# Interface mutations in an Fv designed against a formate dehydrogenase delta subunit

The target is the delta subunit of formate dehydrogenase from Neptunomonas, or possibly one domain of it. The site is mostly helical, with an aromatic patch flanked by acidic and basic side chains.

Target sequence: MSHSQLDQLIIMANQIADNNHLDTDAESVEFIATHIKKFWARSMKEELIAYAKEGGDKLNVLATQAVMVLSEQYTSRST

Starting antibody Fv: VH: QVQLVQSGAEVKKPGASVKVSCKASGYTFAIRFTHWVRQAPGQGLEWMGYIYARIDVTKYNEKFKGKATMTSDTSASTAYMELSSLRSDDTAVYYCARDGKPGQPPDYWGQGTTVTVSS VL: DIVMTQSPSTLSASVGDRVTITCKASQSVYDELAWYQQKPGKAPKLLISDATTLQSGVPSRFSGSGSGTEFTLTISSLQPDDFATYFCQQEDSLPYTFGQGTKLEIK

A model of the two together, with the target as the first chain:
């Protein structure tokens, strides 16, 4: 059996979200996004953001929201 | 209203220890990184490390491992930094700062705690 | 450690001038670059995150640009309140590091 690296990232993001329901969804989203931003390698973040932008259907609700918050920070800055 | 209030100035002799506190209010302390930054007299800023209480993570600048010990009390929304075996070159202003959203650079800073080590 | 080198170290300017401060990183920090303003006796104030993102409450005359290894902070029309010391900081790699600072003085 093989798992893609992307499948592993999706599982990890969903697990972070599932284990971190705080007082409000906004706080949960902030925590999940902060955790991924600070602890994941740049390539992992970029891959997960790309997946979420293409539909992201295996991400749960909180993980999706958190990844979309991150994607706003990684808006193109090239000219 | 986000606020970080640090403990007052300290004068110490070489070889002593000091513990600086940083009381947070106006936000959920445990889900934000709290950074410690020092500034020696007339010098630039040096990042010392951070603590992230939700998952009990502490990272140190290697320069300060063995010198600084960072802890927190989540129930009191307070971060602590202890400096051990003080030397005169530990004389500085020590700042705590909260990171921004999500994991952005520090956007709110404490007022600073001056630690003076004199022989 | 990633070395952040600012230029110039001191800059003299007049109210109304356009001012540019440069920060160079010893290796790519991508867009993980912040700019701070510090006045004497005060804590640093965050102006710009992620190289270009202006913080809430910071006047629009401040702007940041660059990526990779070279970054600039620009003040389009200098005001009296802008005389201070400016620091860049990278947050790409531990340990996080600051530039040595640029002191902006009245001419």
């Amino acid at each position: 059996m093989s798992h893609s690296q992307l499948d592993q990232l999706i599982i990890m993001a969903n697990q972070i979200a599932d284990n971190n329901h705080l007082d409000t969804d906004a706080e949960s989203v902030e925590f999940i996004a902060t955790h991924i931003k600070k602890f994941w390698a740049r390539s992992m973040k970029e891959e997960l953001i790309a997946y979420a932008k293409e539909g992201g259907d295996k991400l749960n609700v909180l993980a999706t929201q958190a990844v979309m918050v991150l994607s706003e920070q990684y808006t193109s800055r090239s000219t | 209203q986000v606020q970080l209030v640090q403990s007052g100035a300290e004068v110490k002799k070489p070889g002593a220890s000091v513990k600086v506190s940083c009381k947070a209010s106006g936000y959920t302390f445990a889900i934000r990184f709290t950074h410690w930054v020092r500034q020696a007299p007339g010098q630039g800023l040096e990042w010392m490390g951070y603590i992230y209480a939700r998952i009990d993570v502490t990272k140190y600048n290697e320069k300060f491992k063995g010198k600084a010990t960072m802890t927190s009390d989540t129930s009191a929304s307070t971060a602590y930094m202890e400096l051990s075996s003080l030397r005169s070159d530990d004389t500085a202003v020590y700042y705590c700062a909260r990171d921004g959203k999500p994991g952005q650079p520090p956007d709110y800073w404490g007022q600073g705690t001056t630690v003076t080590v004199s022989s | 450690d990633i070395v952040m080198t600012q230029s110039p170290s001191t800059l003299s300017a007049s109210v109304g001038d356009r001012v540019t401060i440069t920060c160079k990183a010893s290796q790519s920090v991508y867009d993980e670059l912040a700019w701070y303003q510090q006045k004497p006796g005060k804590a640093p104030k965050l102006l710009i995150s992620d190289a270009t993102t202006l913080q809430s409450g910071v006047p629009s005359r401040f702007s940041g640009s660059g990526s990779g290894t070279e970054f600039t902070l620009t003040i389009s029309s200098l005001q009296p309140d802008d005389f201070a010391t400016y620091f860049c900081q990278q947050e790409d790699s531990l340990p996080y590091t600051f530039g040595q600072g640029t002191k902006l003085e009245i001419k």

Binder residues carry the prefix VH or VL, target residues carry none, and numbering is sequential along each chain. All structures and outcomes come from computation, not experiment. Each step mutates the running best, initially the starting Fv, and only improvements are carried forward.

## Step 1: VL Y96F

For the VL Y96F variant, predicted affinity falls sharply relative to the running best. This CDR-L3 tyrosine hydrogen-bonds to K38, whereas the variant cannot be placed reliably on the target. Phenylalanine lacks only the hydroxyl, which suggests that this polar contact matters.

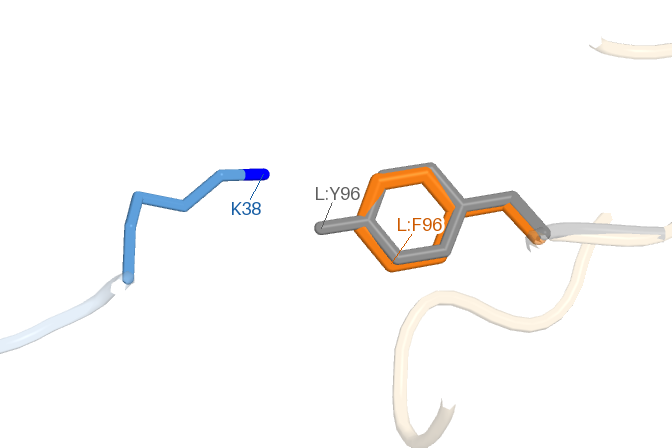
VL Y96F is overlaid on the earlier pose near K38, with the old side chain gray, the new one orange and the target blue. These views use one predicted model apiece and draw its polar contacts as dashes; some don't hold up in repeat predictions, and the text doesn't count them.

## Step 2: VH I55V and VH G103E

Per the model, VH I55V with VH G103E probably impairs recognition. VH I55 in CDR-H2 rests against F31 and F39, and the backbone of VH G103 in CDR-H3 hydrogen-bonds to T34. The variant's placement is uncertain. Valine may cover the rings less fully, or glutamate may crowd the loop.

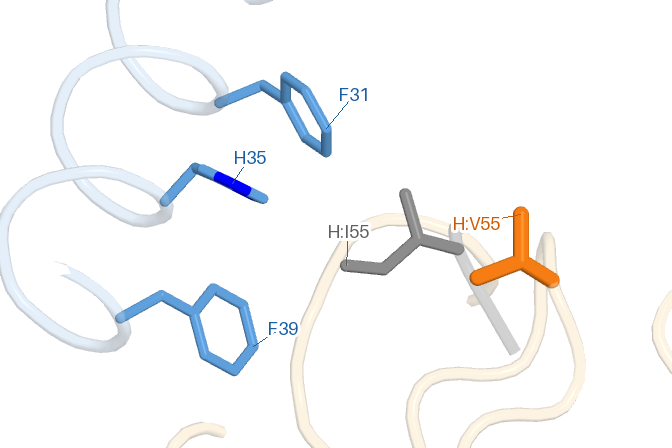
VH I55V is overlaid on the earlier pose beside F31, H35 and F39.

## Step 3: VH R32H and VL E91W

The predicted outcome for VH R32H with VL E91W is a large loss of affinity. The original residues form salt bridges, VH R32 with E30 and VL E91 with K38. No dependable binding mode emerges, plausibly because neither a mostly neutral histidine nor a bulky tryptophan supplies the matching charge.

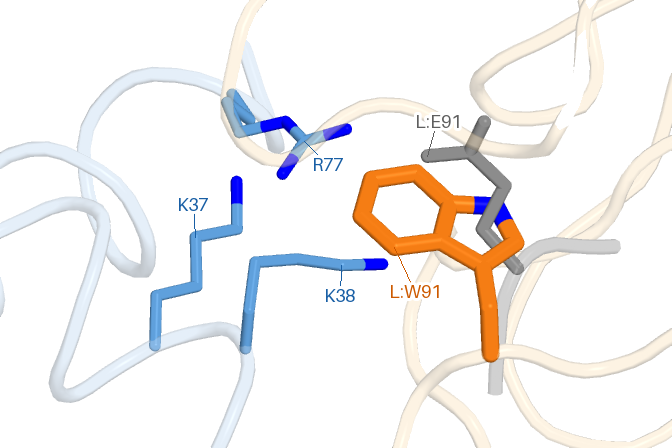
VL E91W is shown with K37, K38 and R77.

## Step 4: VH R54F and VH Q104Y

With VH R54F and VH Q104Y, computed affinity drops steeply. VH R54 hydrogen-bonds to N20 and lies against F31, while VH Q104 only grazes K37 and Q73. Phenylalanine cannot retain that hydrogen bond, but the new contacts are unresolved and either mutation could be responsible.

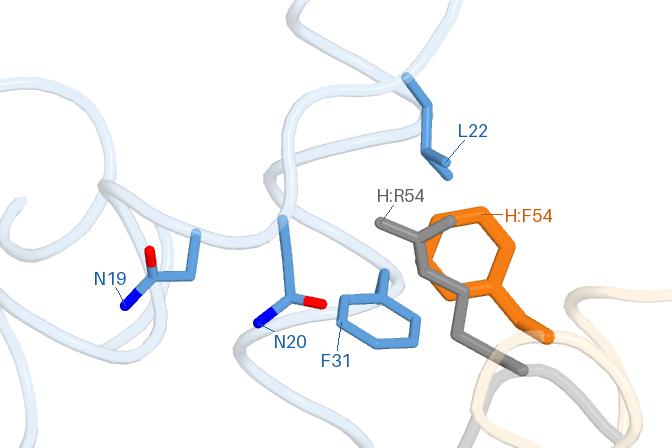
VH R54F is shown with N19, N20, L22 and F31.

## Step 5: VH G103V and VL Y30D

The model indicates that VH G103V with VL Y30D probably weakens recognition greatly. The glycine backbone bonds to T34 and the CDR-L1 tyrosine leans on R42; the variant has no well-defined pose. Branched valine may distort CDR-H3, and aspartate, although opposite in charge to R42, lacks the ring's broad surface.

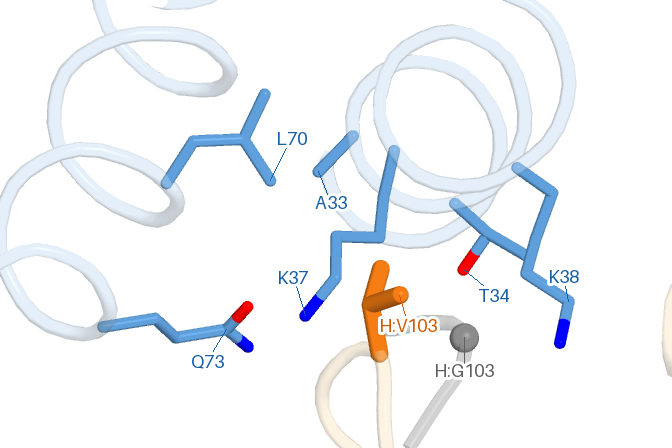
VH G103V is overlaid on the earlier pose near T34, K37 and K38.

## Step 6: VH T28R and VL Y30I

For VH T28R with VL Y30I, the prediction is a large loss of affinity. VH T28 in CDR-H1 hydrogen-bonds to E27, and VL Y30 contacts R42. The model cannot position the variant with confidence. Arginine may be too long for the threonine's place, and isoleucine may fit R42 less well than a flat ring.

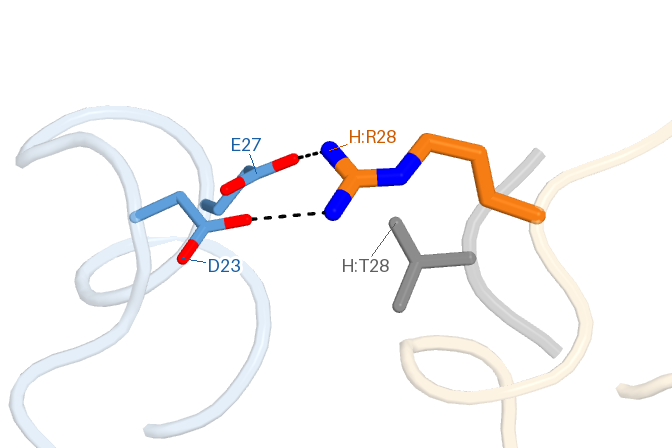
VH T28R is shown with D23 and E27.

## Step 7: VH R32N and VH Y50R

Modelled affinity falls far below the running best for VH R32N with VH Y50R. Asparagine removes the charge that pairs with E30, and arginine replaces a CDR-H2 tyrosine that brushes F39. Repulsion from nearby K38 is possible, although there is no reliable complex to confirm it.

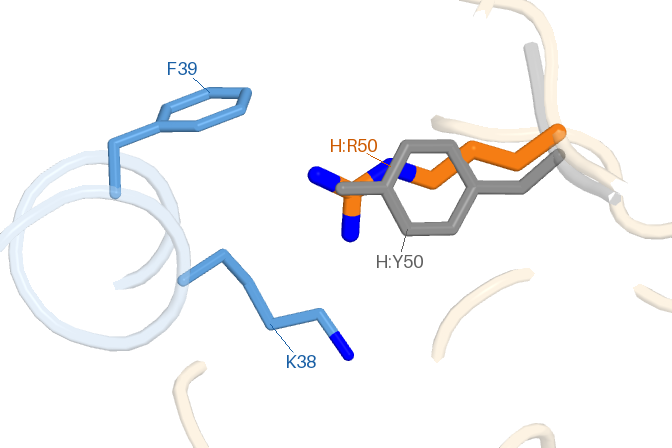
VH Y50R is overlaid on the earlier pose beside K38 and F39.

## Step 8: VL E32K

Per the model, VL E32K probably impairs recognition severely. This CDR-L1 glutamate forms salt bridges with K37 and R42, and the lysine variant finds no convincing pose. Reversing the charge likely turns attraction into repulsion.

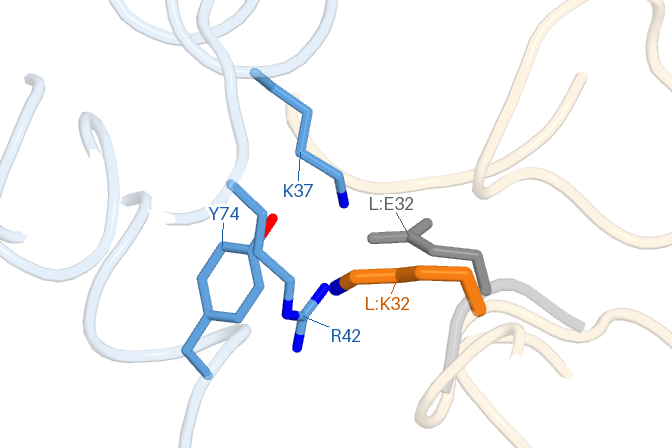
VL E32K is overlaid on the earlier pose near K37, R42 and Y74.

## Step 9: VH P102S

The predicted outcome for VH P102S is a large gain of affinity, and the variant becomes the running best. The CDR-H3 proline sits against A33, T34, V69 and Q73. Serine instead makes backbone hydrogen bonds to E30 and Q73 and a side-chain hydrogen bond to E30, while VH Q104 settles against Q73. Proline restricts the backbone and has no amide hydrogen, so its removal plausibly frees the loop for these bonds.

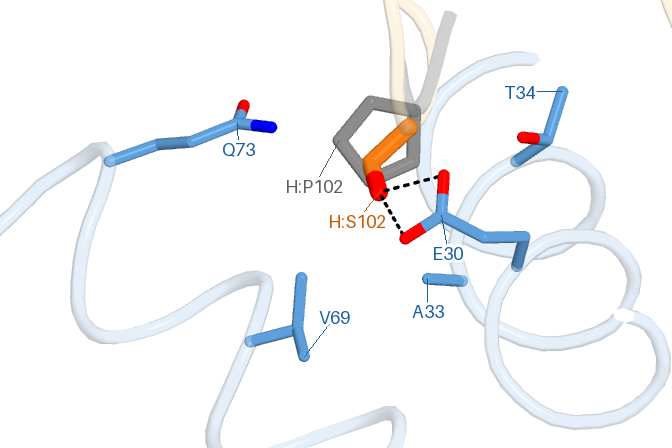
VH P102S is shown with E30, A33, T34, V69 and Q73.

## Step 10: VH G103D and VL D31S

For VH G103D with VL D31S, predicted affinity falls sharply. The glycine now only skims T34, K37 and K38. Aspartate presses against them, with a backbone hydrogen bond to K37 and a salt bridge to K38. VH Y50 also meets K38, but VL E91 loses its bridge to that lysine. VL S31 still touches R77 but gives up the original aspartate's bridges to R42 and R77. The new contacts apparently do not repay the lost charge pairs.

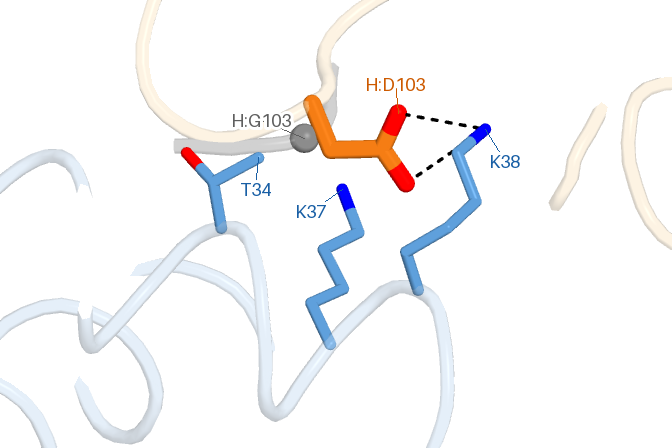
VH G103D is shown with T34, K37 and K38.

## Step 11: VL Y30E and VL E32F

According to the model, VL Y30E with VL E32F probably impairs recognition greatly. VL E30 stays against R42 and gains a salt bridge to it, but approaches the like-charged E46. VL F32 trades the glutamate's R42 bridge for packing against Y74 and R77, and the VH G103 backbone bonds to K37. Repulsion, loss of the better-placed acid, or both may outweigh these additions.

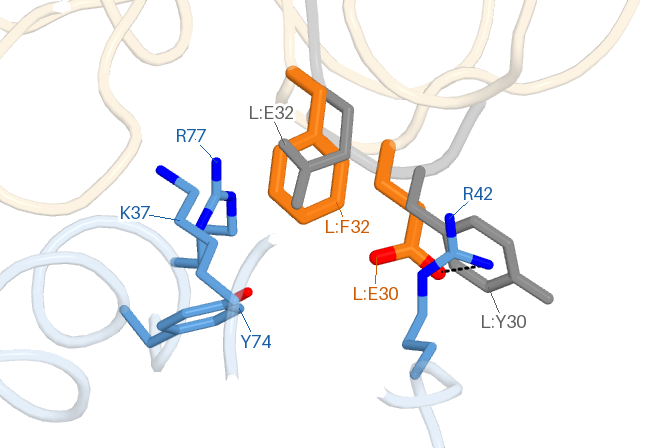
VL E32F and VL Y30E are shown with K37, R42, Y74 and R77.

## Step 12: VH Y52F and VL D31N

For VH Y52F with VL D31N, the prediction is a gain of affinity, and both are carried forward. VH F52 retains the contacts with F31 and F39, and VH I31 gains contact with F31. VL N31 abandons the bridges to R42 and R77 without finding a stable partner, and VH Q104 loses a hydrogen bond to Q73. A less polar ring may suit the aromatic patch, but the contacts do not clearly explain the gain, and neither mutation is tested alone.

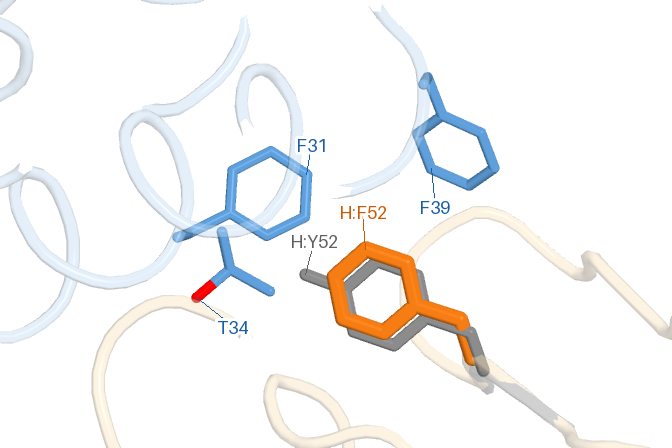
VH Y52F is shown with F31, T34 and F39.

## Step 13: VH I31P and VH G103K

With VH I31P and VH G103K, expected affinity drops steeply. The isoleucine lies against E27 and F31, the glycine sits at the edge of T34, K37 and K38, and the variant's binding geometry is unresolved. Proline may reshape CDR-H1, while lysine would add bulk and positive charge beside the target's lysines.

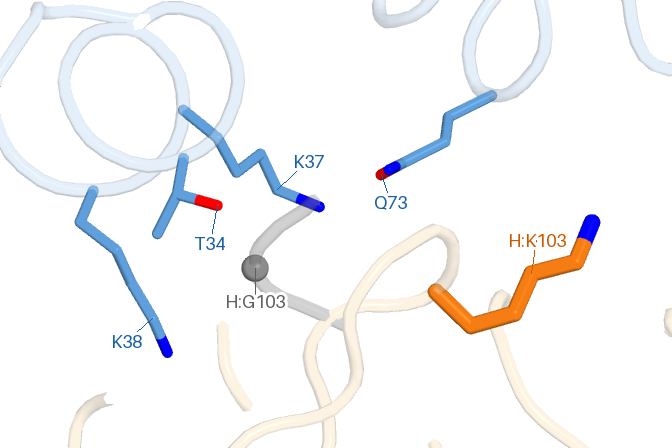
VH G103K is overlaid on the earlier pose near T34, K37, K38 and Q73.

## Step 14: VH Q104Y and VL E32L

Per the model, VH Q104Y with VL E32L probably weakens recognition severely. Tyrosine preserves contact with Q73, while leucine exchanges the K37 and R42 salt bridges for packing against Q73 and Y74. VH Y50 gains contact with K38, and the VH G103 backbone bonds to T34 and K37. However, VH T28 and VH I31 disengage from E27, and VH F52 from F39. The lost bridges and this wider shift may both contribute.

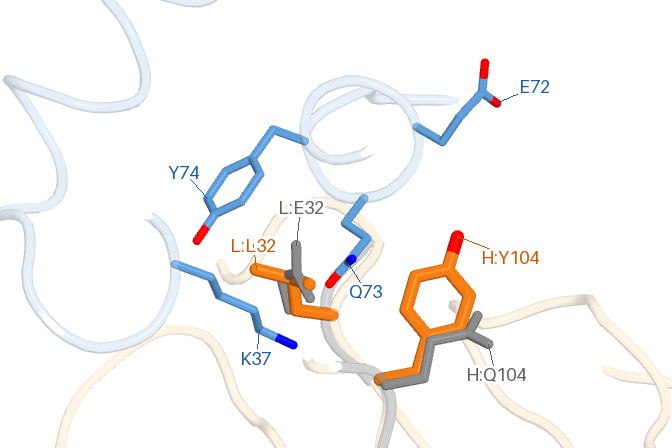
VL E32L and VH Q104Y are shown with K37, E72, Q73 and Y74, with the old binder overlaid on the new pose.

## Step 15: VH F33P and VH S102A

The predicted outcome for VH F33P with VH S102A is a gain of affinity, and both are kept. In CDR-H1, phenylalanine contacts T34, K38 and F39, whereas proline contacts only T34. Alanine loses the side-chain bond to E30 but keeps the backbone bonds to E30 and Q73, suggesting that the hydroxyl is dispensable. VH I31 and VH R32 now pack against E30, and VH Y50 against K38. Smaller side chains may let the loops sit closer, although neither mutation can be credited alone.

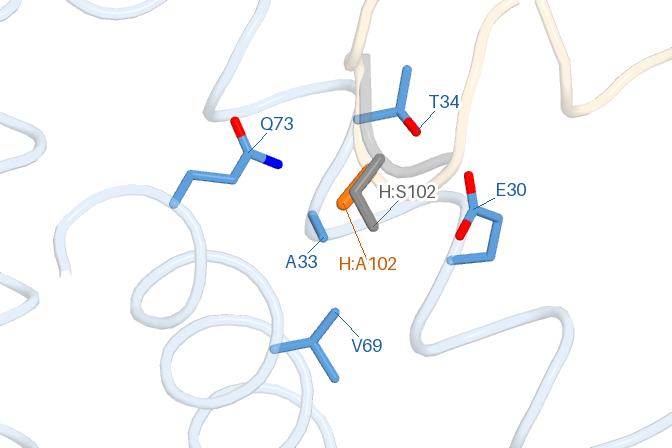
VH S102A is shown with E30, A33, T34, V69 and Q73.

## The Fv with VH F33P, VH Y52F, VH P102A and VL D31N

The step 15 variant is the overall best, with a confidently modelled interface and predicted affinity far above that of the start.

Final Fv: VH: QVQLVQSGAEVKKPGASVKVSCKASGYTFAIRPTHWVRQAPGQGLEWMGYIFARIDVTKYNEKFKGKATMTSDTSASTAYMELSSLRSDDTAVYYCARDGKAGQPPDYWGQGTTVTVSS VL: DIVMTQSPSTLSASVGDRVTITCKASQSVYNELAWYQQKPGKAPKLLISDATTLQSGVPSRFSGSGSGTEFTLTISSLQPDDFATYFCQQEDSLPYTFGQGTKLEIK

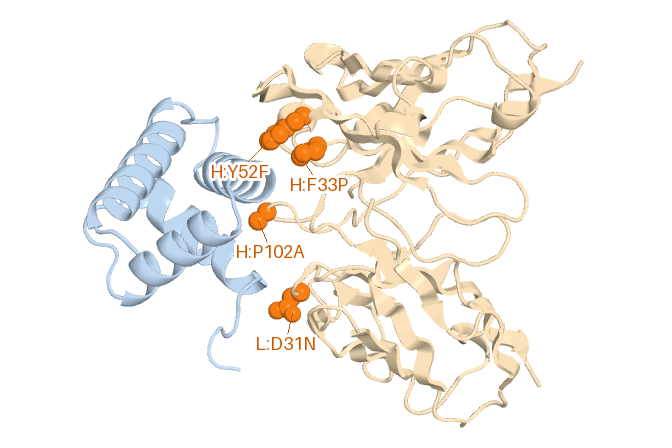
The final complex shows the target in pale blue, the binder in pale orange and side chains that differ from the start as orange spheres.

The predictions favor hydrophobic cover for F31 and F39, supplied by VH I31, VH F52, VH I55 and VH V57. Polar partners border this patch: VH T28 for E27, VH R32 for E30 and VH R54 for N20. The basic side calls for acids, with VL E32 bridging K37 and R42 and VH D99 pairing with K38. The tyrosines VL Y30 and VL Y96 also appear worth retaining, although the latter is not among the final contacts. At VH position 102, the preference is for a small residue whose backbone can bond to E30 and Q73.

The predictions disfavor proline at VH 102, lysine at VL 32 and removal of the VL Y96 hydroxyl. Replacing VH G103, VH R32 or VL Y30, or making VL E32 hydrophobic, also fares poorly, though always alongside another mutation. Not every salt bridge appears necessary, since an improved variant gives up those of VL D31.